Side-chain substitutions in a minibinder against a Stigmatella DUF4878 protein

This site on the DUF4878 domain-containing protein from Stigmatella mixes aromatic and aliphatic side chains with polar residues and exposed backbone. The chemical problem is to cover the nonpolar surface while giving partners to the polar groups that lose their water. All structures and binding effects described here are inferred by computation, and none has been measured.

Target sequence: MTPCRFARGLLWPRSSAMRPAMPLLVLTLLALAGCGQSTPVAAYETFHAQVQKRDYKKAYAALSQATRDGVARQGEAVLKASGGAVKAEPYELFFSNSALPPDVTEVTLLREEGDKATVRVLFSGQTREVRLVREASEWKIDLSDSIKP

Starting minibinder, 74 residues: MSEEERRSRERLFELVRKYLRLVLEGASREELEEVIREMREAAPFVQPPELFEEILAILKKFGSEDGTPLEYQQ

In silico complex, binder last:
Amino acid sequence: MTPCRFARGLLWPRSSAMRPAMPLLVLTLLALAGCGQSTPVAAYETFHAQVQKRDYKKAYAALSQATRDGVARQGEAVLKASGGAVKAEPYELFFSNSALPPDVTEVTLLREEGDKATVRVLFSGQTREVRLVREASEWKIDLSDSIKP
Amino acid sequence: MSEEERRSRERLFELVRKYLRLVLEGASREELEEVIREMREAAPFVQPPELFEEILAILKKFGSEDGTPLEYQQ
Repeated sequence: MTPCRFARGLLWPRSSAMRPAMPLLVLTLLALAGCGQSTPVAAYETFHAQVQKRDYKKAYAALSQATRDGVARQGEAVLKASGGAVKAEPYELFFSNSALPPDVTEVTLLREEGDKATVRVLFSGQTREVRLVREASEWKIDLSDSIKP
Repeated sequence: MSEEERRSRERLFELVRKYLRLVLEGASREELEEVIREMREAAPFVQPPELFEEILAILKKFGSEDGTPLEYQQ
């Protein structure tokens, strides 16, 4: 309700030409920030493409924080067990078994609820369900349950 | 620790580091399998045995025994 019922165009002129520009600017920034990883399916496809190109640092950054923390703990365990002799970066350790990634033929959204999602990945006639979590407006692959202490 | 045991430990860990580097460089499955075989040959000479088993168990967390990468396992 306006403070003045018959304020002649007061609300319209005060709807702030500056403020409409801010929503447009915010939408532009959000679109740019979300490009390529705005959906769970797109995030997984991007991750897989990075692994195929052996861009392991980028692929590792696409993992959830919980996944990366789990890998870091295993890296510290390897360093300790080896008496300092094996100093592997977490991404090197995580991808230590990634010499021949399979061909992925289909990625399908199964569920998306708030900041959590699950995709189905079809490769070589087999399927897997992969969990993702949204962190800072980006979908990240969550493998934390697969990396246990 | 004897000098012989120290050399065996260094050999094994050199092979572990070599394996990790070769994966990142896109080495063939045959090259990787050869390094794994060399690690297996060195392992009996490293004490204590649970040390190598601990390293191996950690490496297995990131893949299966058949070499399927973690991101593609069920």

The binder meets the target through its first and third helices and its C-terminal loop. Each step makes a substitution in the parent sequence, meaning the best design so far, and is judged against it.

Step 1, Y72N, is computed to be unfavorable. In the binder's terminal loop, Tyr72 hydrogen bonds to target His48 and rests against Pro101 and Pro102. With asparagine, the binder cannot be placed reliably. A short amide probably cannot supply both the reach and the flat surface of the phenol ring.

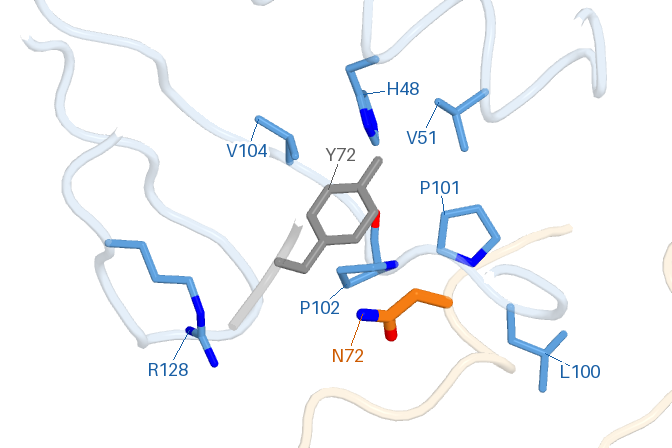
Y72N overlaid on the parent pose, with the old side chain gray, the new one orange and target residues, including His48, Pro101 and Pro102, blue. Dashes in these pictures mark polar contacts in a single prediction; the discussion ignores those that don't recur across predictions.

In step 2, L32F comes out behind in the prediction. Leu32, in binder helix 2, has no persistent contact with the target, yet the variant's binding mode is uncertain. The contacts do not explain this, though a larger ring might disturb the binder's own packing.

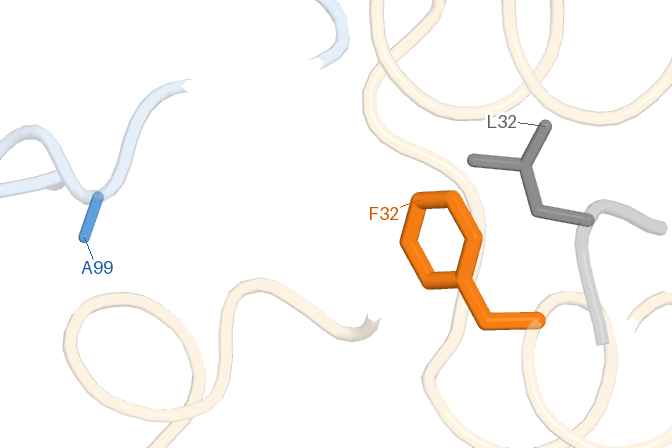
L32F, shown with target Ala99.

Step 3 makes L70F, which is computed to be unfavorable. Binder loop residue Leu70 lies against target Phe94, Ser146 and Ile147, and the variant yields no dependable complex. Phenylalanine keeps the nonpolar character, so its size or rigid shape is the likelier difficulty.

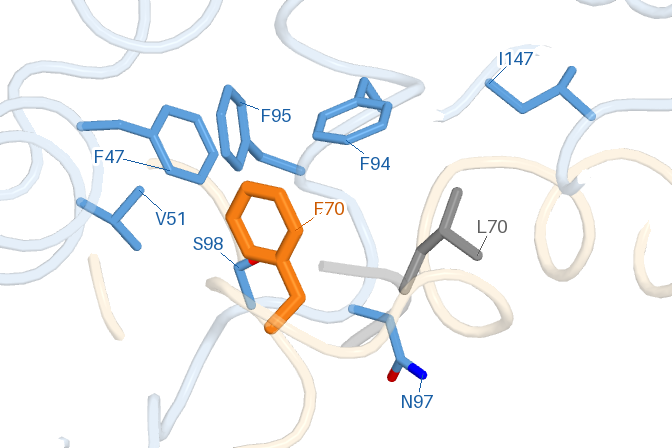
L70F overlaid on the parent pose, with target Phe47, Phe94, Phe95 and Ile147.

Y19F, in step 4, comes out behind in the prediction. Tyr19 on binder helix 1 touches target Ser96 and hydrogen bonds to its backbone. Removing just the hydroxyl leaves the binder's placement unresolved, which suggests that this bond helps to position the helix.

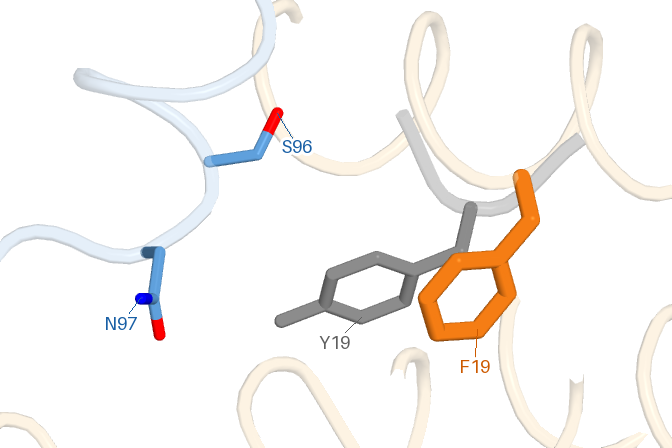
Y19F beside target Ser96 and Asn97.

At step 5, F13H is computed to be unfavorable. Phe13 on binder helix 1 covers target Ser82, Ala85 and Val86, whereas the histidine variant has no trustworthy docked arrangement. A smaller, more polar ring is plausibly a poorer cover for this mostly nonpolar patch.

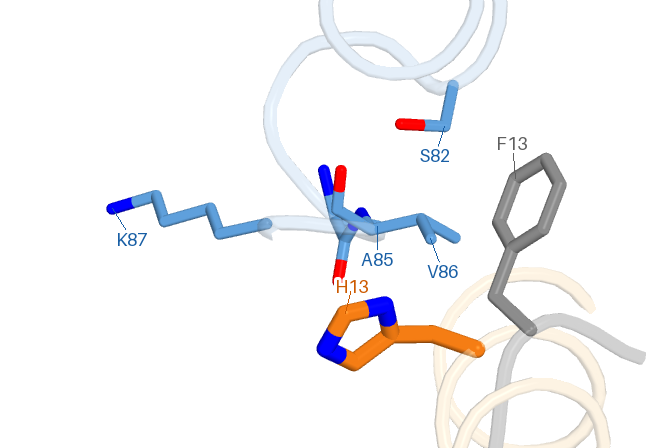
F13H overlaid on the parent pose, with target Ser82, Ala85 and Val86.

Step 6 introduces L59Q, and it comes out behind in the prediction. Leu59 on binder helix 3 only grazes target Leu93 and Ser96, but with glutamine the complex becomes uncertain. Such light contact explains little, and the leucine may instead support the binder's fold. The starting design remains the parent sequence.

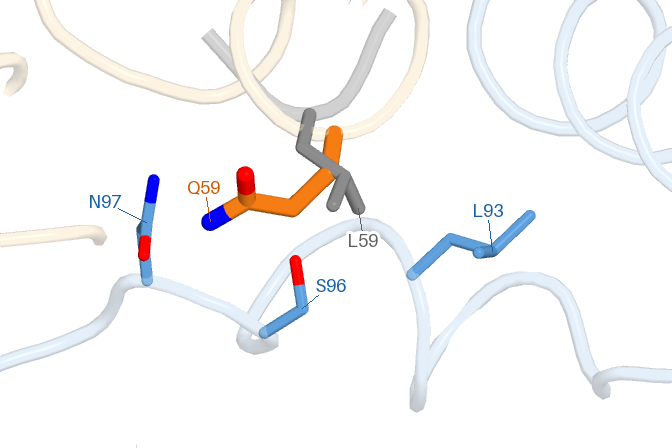
L59Q near target Leu93, Ser96 and Asn97.

Step 7, E71W, is computed to be strongly favorable. Glu71 in the binder's terminal loop touches only target Phe47, while tryptophan reaches Tyr44, Phe47, Val51, Phe94, Phe95 and Leu143. The likely gain comes from filling an aromatic, hydrophobic pocket with a broad indole in place of a carboxylate that is costly to bury.

Elsewhere, binder Leu20 meets target Glu92, binder Val23 meets target Phe95, and the backbones of binder Gly67 and target Ala99 form a hydrogen bond. Binder Leu70 gives up target Phe94. E71W is carried into the parent sequence.

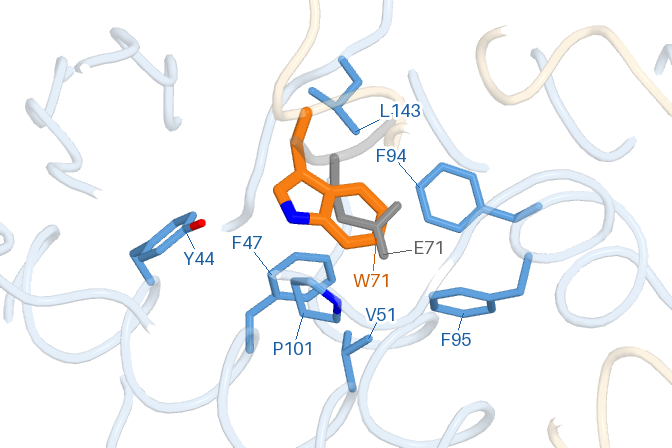
E71W among target Tyr44, Phe47, Val51, Phe94, Phe95 and Leu143.

In step 8, L51Y comes out far behind in the prediction. Either side chain at this position in binder helix 3 rests on target Ala81. Binder Tyr19 gains a hydrogen bond to target Asn97, but binder Leu20 leaves target Ala88 and Glu92, and binder Val23 leaves target Phe95. The bulkier ring may change how helix 1 is seated.

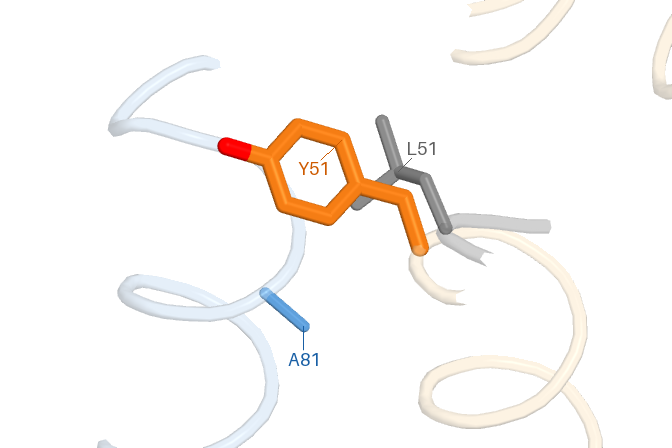
L51Y beside target Ala81.

L70I, the substitution in step 9, is computed to be unfavorable. This binder loop residue keeps target Leu143 and Ile147 and trades Ser146 for Phe94. Binder Tyr72 gains a hydrogen bond to target His48, but binder Gly67 loses its bond to target Ala99, and binder Trp71 loses target Tyr44. In this parent, branching near the backbone may nudge the loop out of place.

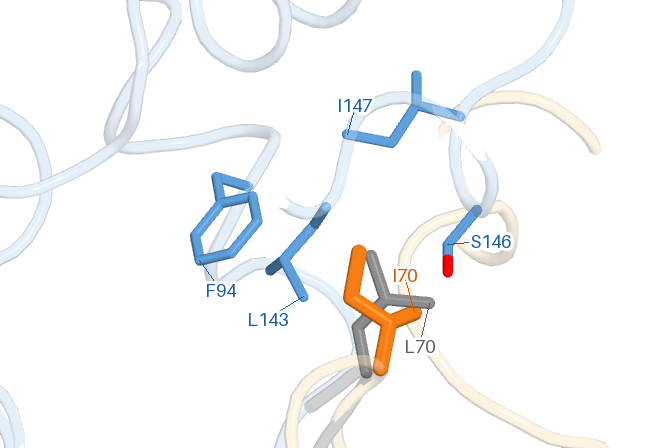
L70I with target Phe94, Leu143, Ser146 and Ile147.

Step 10 makes L51A, which comes out behind in the prediction. The alanine on binder helix 3 scarcely reaches target Ala81. Binder Ile55 moves onto target Ala81 and Ser82, while binder Leu20 loses target Glu92. Together with the tyrosine result, this suggests that a medium-sized side chain spaces the helices best.

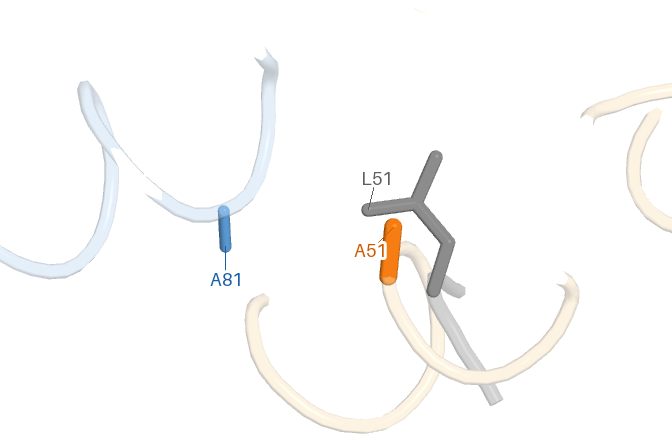
L51A beside target Ala81.

At step 11, L24A comes out ahead in the prediction. Leu24 on binder helix 1 contacts target Tyr56, Tyr91 and Glu92, and alanine keeps Tyr91 and Glu92. Binder Val23 now touches target Glu92 and the backbone of binder Gly26 bonds to target Arg54, although binder Gln74 draws away from target Arg128. The smaller side chain probably lets this end of the helix approach more closely. L24A joins E71W in the parent sequence.

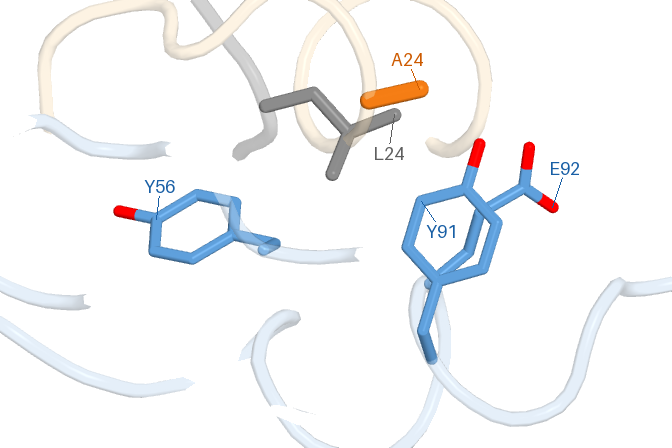
L24A with target Tyr56, Tyr91 and Glu92.

Step 12, W71L, is computed to be strongly unfavorable. The binder's loop residue loses its contacts throughout the aromatic pocket and instead lies against target Asn97, bonding to it through the backbone. The binder shifts, and its Leu59, Lys60 and Ser64 lose their own contacts with that asparagine. Hydrophobicity alone seems insufficient without the indole's size and shape.

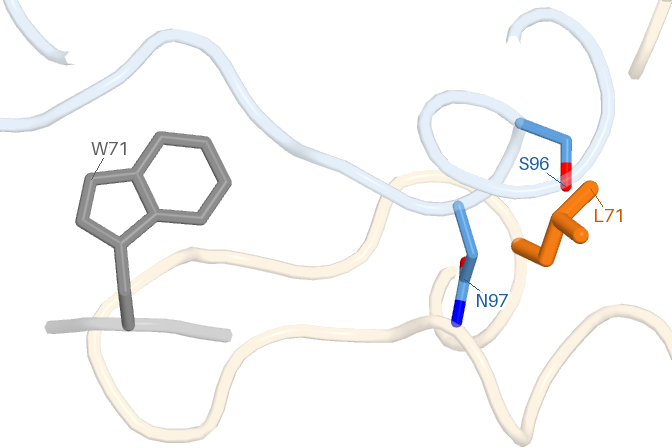
W71L with target Ser96 and Asn97, the parent binder overlaid on the new pose.

In step 13, Q74G comes out behind in the prediction. The binder's C-terminal residue only brushes target Arg128 in either form, so direct contact does not explain the result. Binder Pro69 loses target Pro101, and binder Trp71 and Tyr72 lose target Tyr44, with Tyr72 bonding to target His48 instead. Glycine's flexibility may loosen the loop.

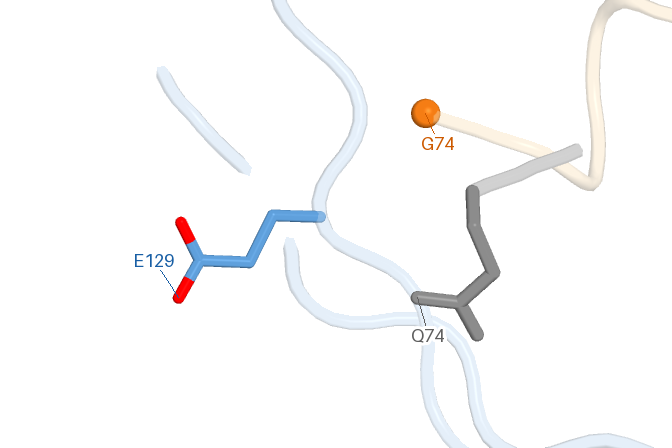
Q74G with target Glu129, the parent binder overlaid on the new pose.

G63N, in step 14, comes out about level in the prediction. Gly63, just beyond binder helix 3, skims target Asn97, whereas asparagine bonds to the backbone of target Ser96 and touches Ser98. Among other exchanges, binder Tyr19 moves its bond from the backbone of target Ser96 to that of Asn97, and binder Ile58 loses target Gln74. Gains and losses appear to cancel, and Gly63 stays.

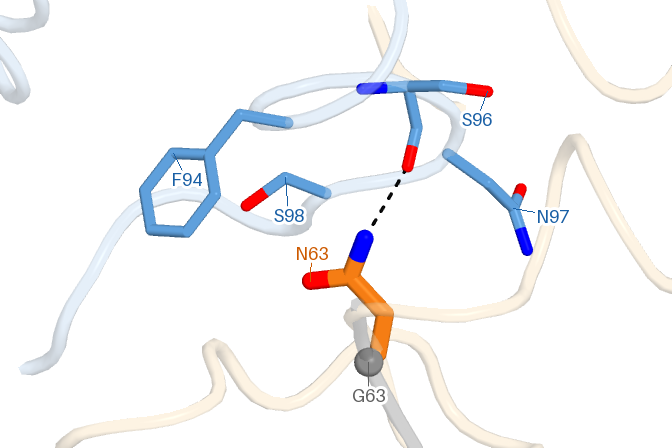
G63N near target Phe94, Ser96, Asn97 and Ser98.

Step 15 introduces Y19R, and it is computed to be favorable. On binder helix 1, arginine keeps tyrosine's packing and hydrogen bond at target Ser96 and adds a bond to Asn97. Its length and multiple donors plausibly let it bridge these neighbors. Binder Val23, Arg29 and Lys61 gain contacts with target Tyr56, Leu100 and Gln74, respectively. Binder Ala24 loses target Tyr91, and binder Leu59 and Lys60 lose backbone bonds to target Ser96 and Asn97. The parent sequence now carries Y19R, L24A and E71W.

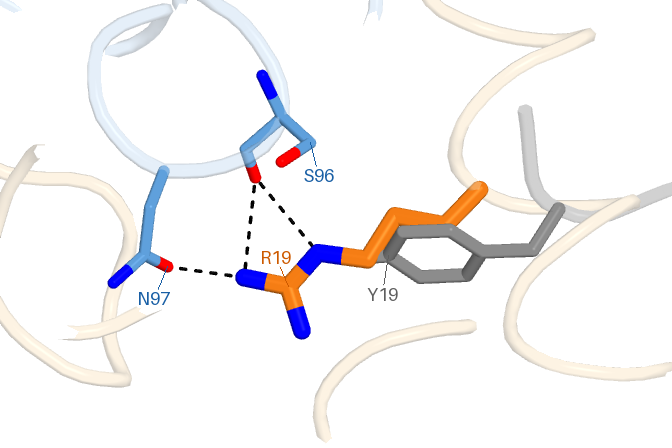
Y19R beside target Ser96 and Asn97.

At step 16, L20R comes out far behind in the prediction. Leu20 on binder helix 1 sits against target Ala88 and Glu92, while arginine lies against Asn97. Binder Phe13, Val16 and Arg17 lose contacts with target Ser82, Val86 and Ala85, respectively. A long, charged side chain probably cannot fit the leucine's space and displaces the helix.

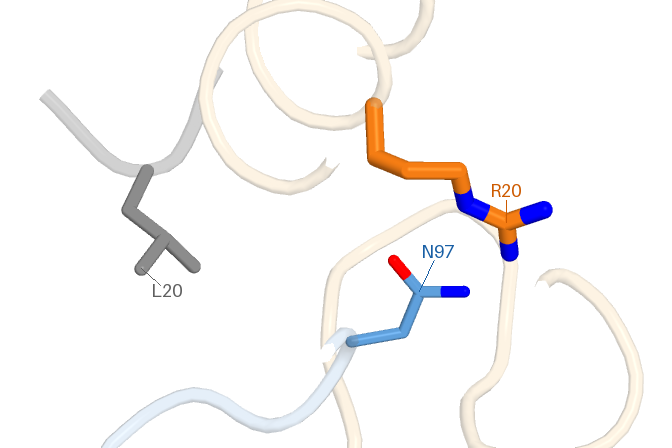
L20R with target Asn97, the parent binder overlaid on the new pose.

Step 17, R19S, is computed to be strongly unfavorable. Serine on binder helix 1 still touches target Ser96, but the hydrogen bonds to Ser96 and Asn97 disappear. Binder Lys61 also loses its bonds to target Gln74 and Pro149, and new contacts from binder Ala27, Leu32 and Ile36 do not compensate. Across tyrosine, phenylalanine, arginine and serine, the position appears to need a donor with long reach.

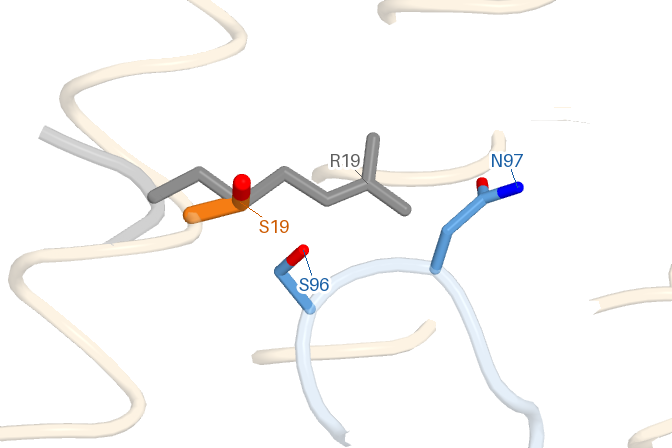
R19S beside target Ser96 and Asn97.

Step 18 makes D66I, which comes out behind in the prediction. Binder loop residue Asp66 grazes target Leu100, and isoleucine is just as marginal against Phe94 and Leu143. Binder Tyr72 loses target Tyr44 and Val104, and binder Lys61 loses its bond to target Pro149. The added nonpolar group seems to disturb the loop while burying little.

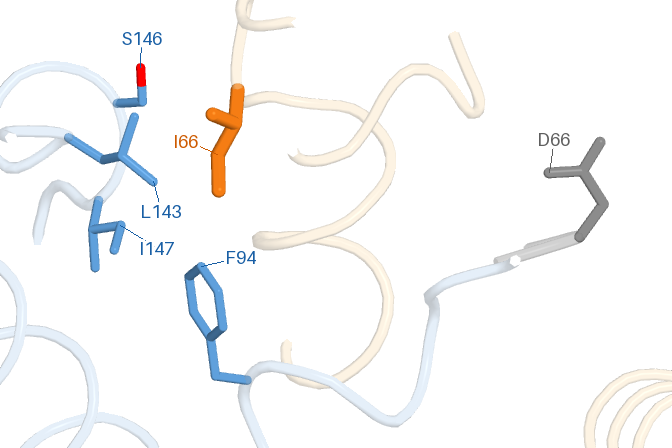
D66I with target Phe94, Leu143, Ser146 and Ile147, the parent binder overlaid on the new pose.

In step 19, L70I on the current parent is computed to be roughly neutral. Binder Leu70 here touches only target Ser146. Isoleucine adds target Phe94 and Ile147, and binder Gln74 regains target Arg128. The neighboring losses of step 9 do not recur, which may explain the milder outcome, but the extra contacts bring no clear benefit and Leu70 stays.

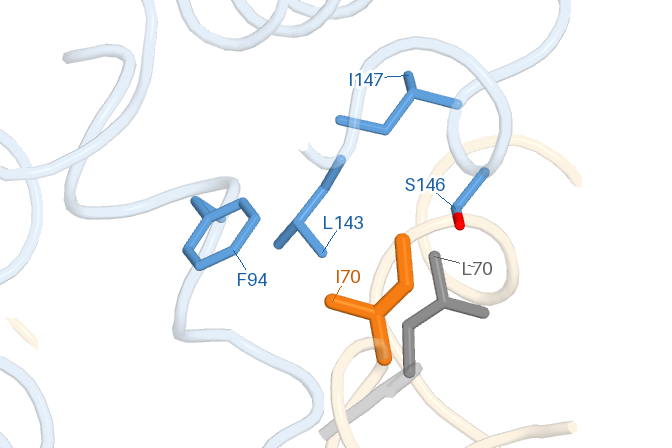
L70I among target Phe94, Leu143, Ser146 and Ile147.

The best design combines Y19R, L24A and E71W. It comes out far ahead of the start in the prediction, and its interface is modelled with confidence.

Final sequence: MSEEERRSRERLFELVRKRLRLVAEGASREELEEVIREMREAAPFVQPPELFEEILAILKKFGSEDGTPLWYQQ

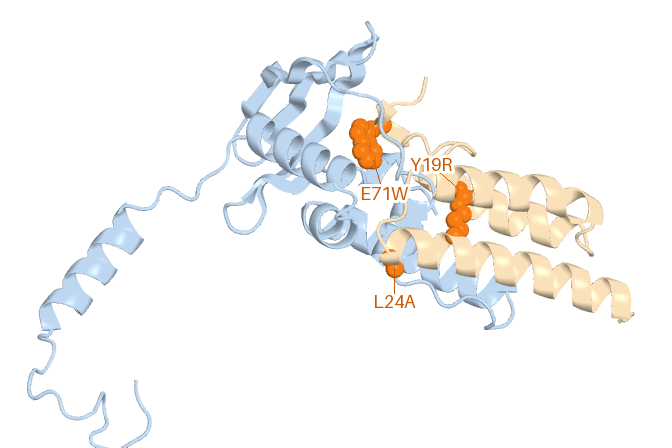
The whole final complex, with the target pale blue, the binder pale orange and the side chains that differ from the start as orange spheres.

Above all, the predictions favor a large aromatic side chain at binder position 71, where tryptophan finally lies against target Phe47, Phe94, Val130 and Leu143 and hydrogen bonds to Tyr44. Beside it, they favor keeping binder Tyr72 over target Pro101, Pro102, Val104 and Phe123. On binder helix 1, they favor a long hydrogen-bond donor at 19 for target Ser96 and Asn97, a small residue at 24, and nonpolar side chains at 13 and 20. Leucine is unsurpassed among the residues tried at binder positions 32, 51, 59 and 70, even where it has little contact with the target.

The same predictions argue against shrinking the binder's aromatic residues at 71 and 72, shortening or removing the donor at 19, adding polarity at 13, 20 or 59, and placing rings at 32, 51 or 70. They also disfavor isoleucine at 66 and glycine at 74, which hardly touch the target but appear to unsettle the loop that carries the aromatic anchors.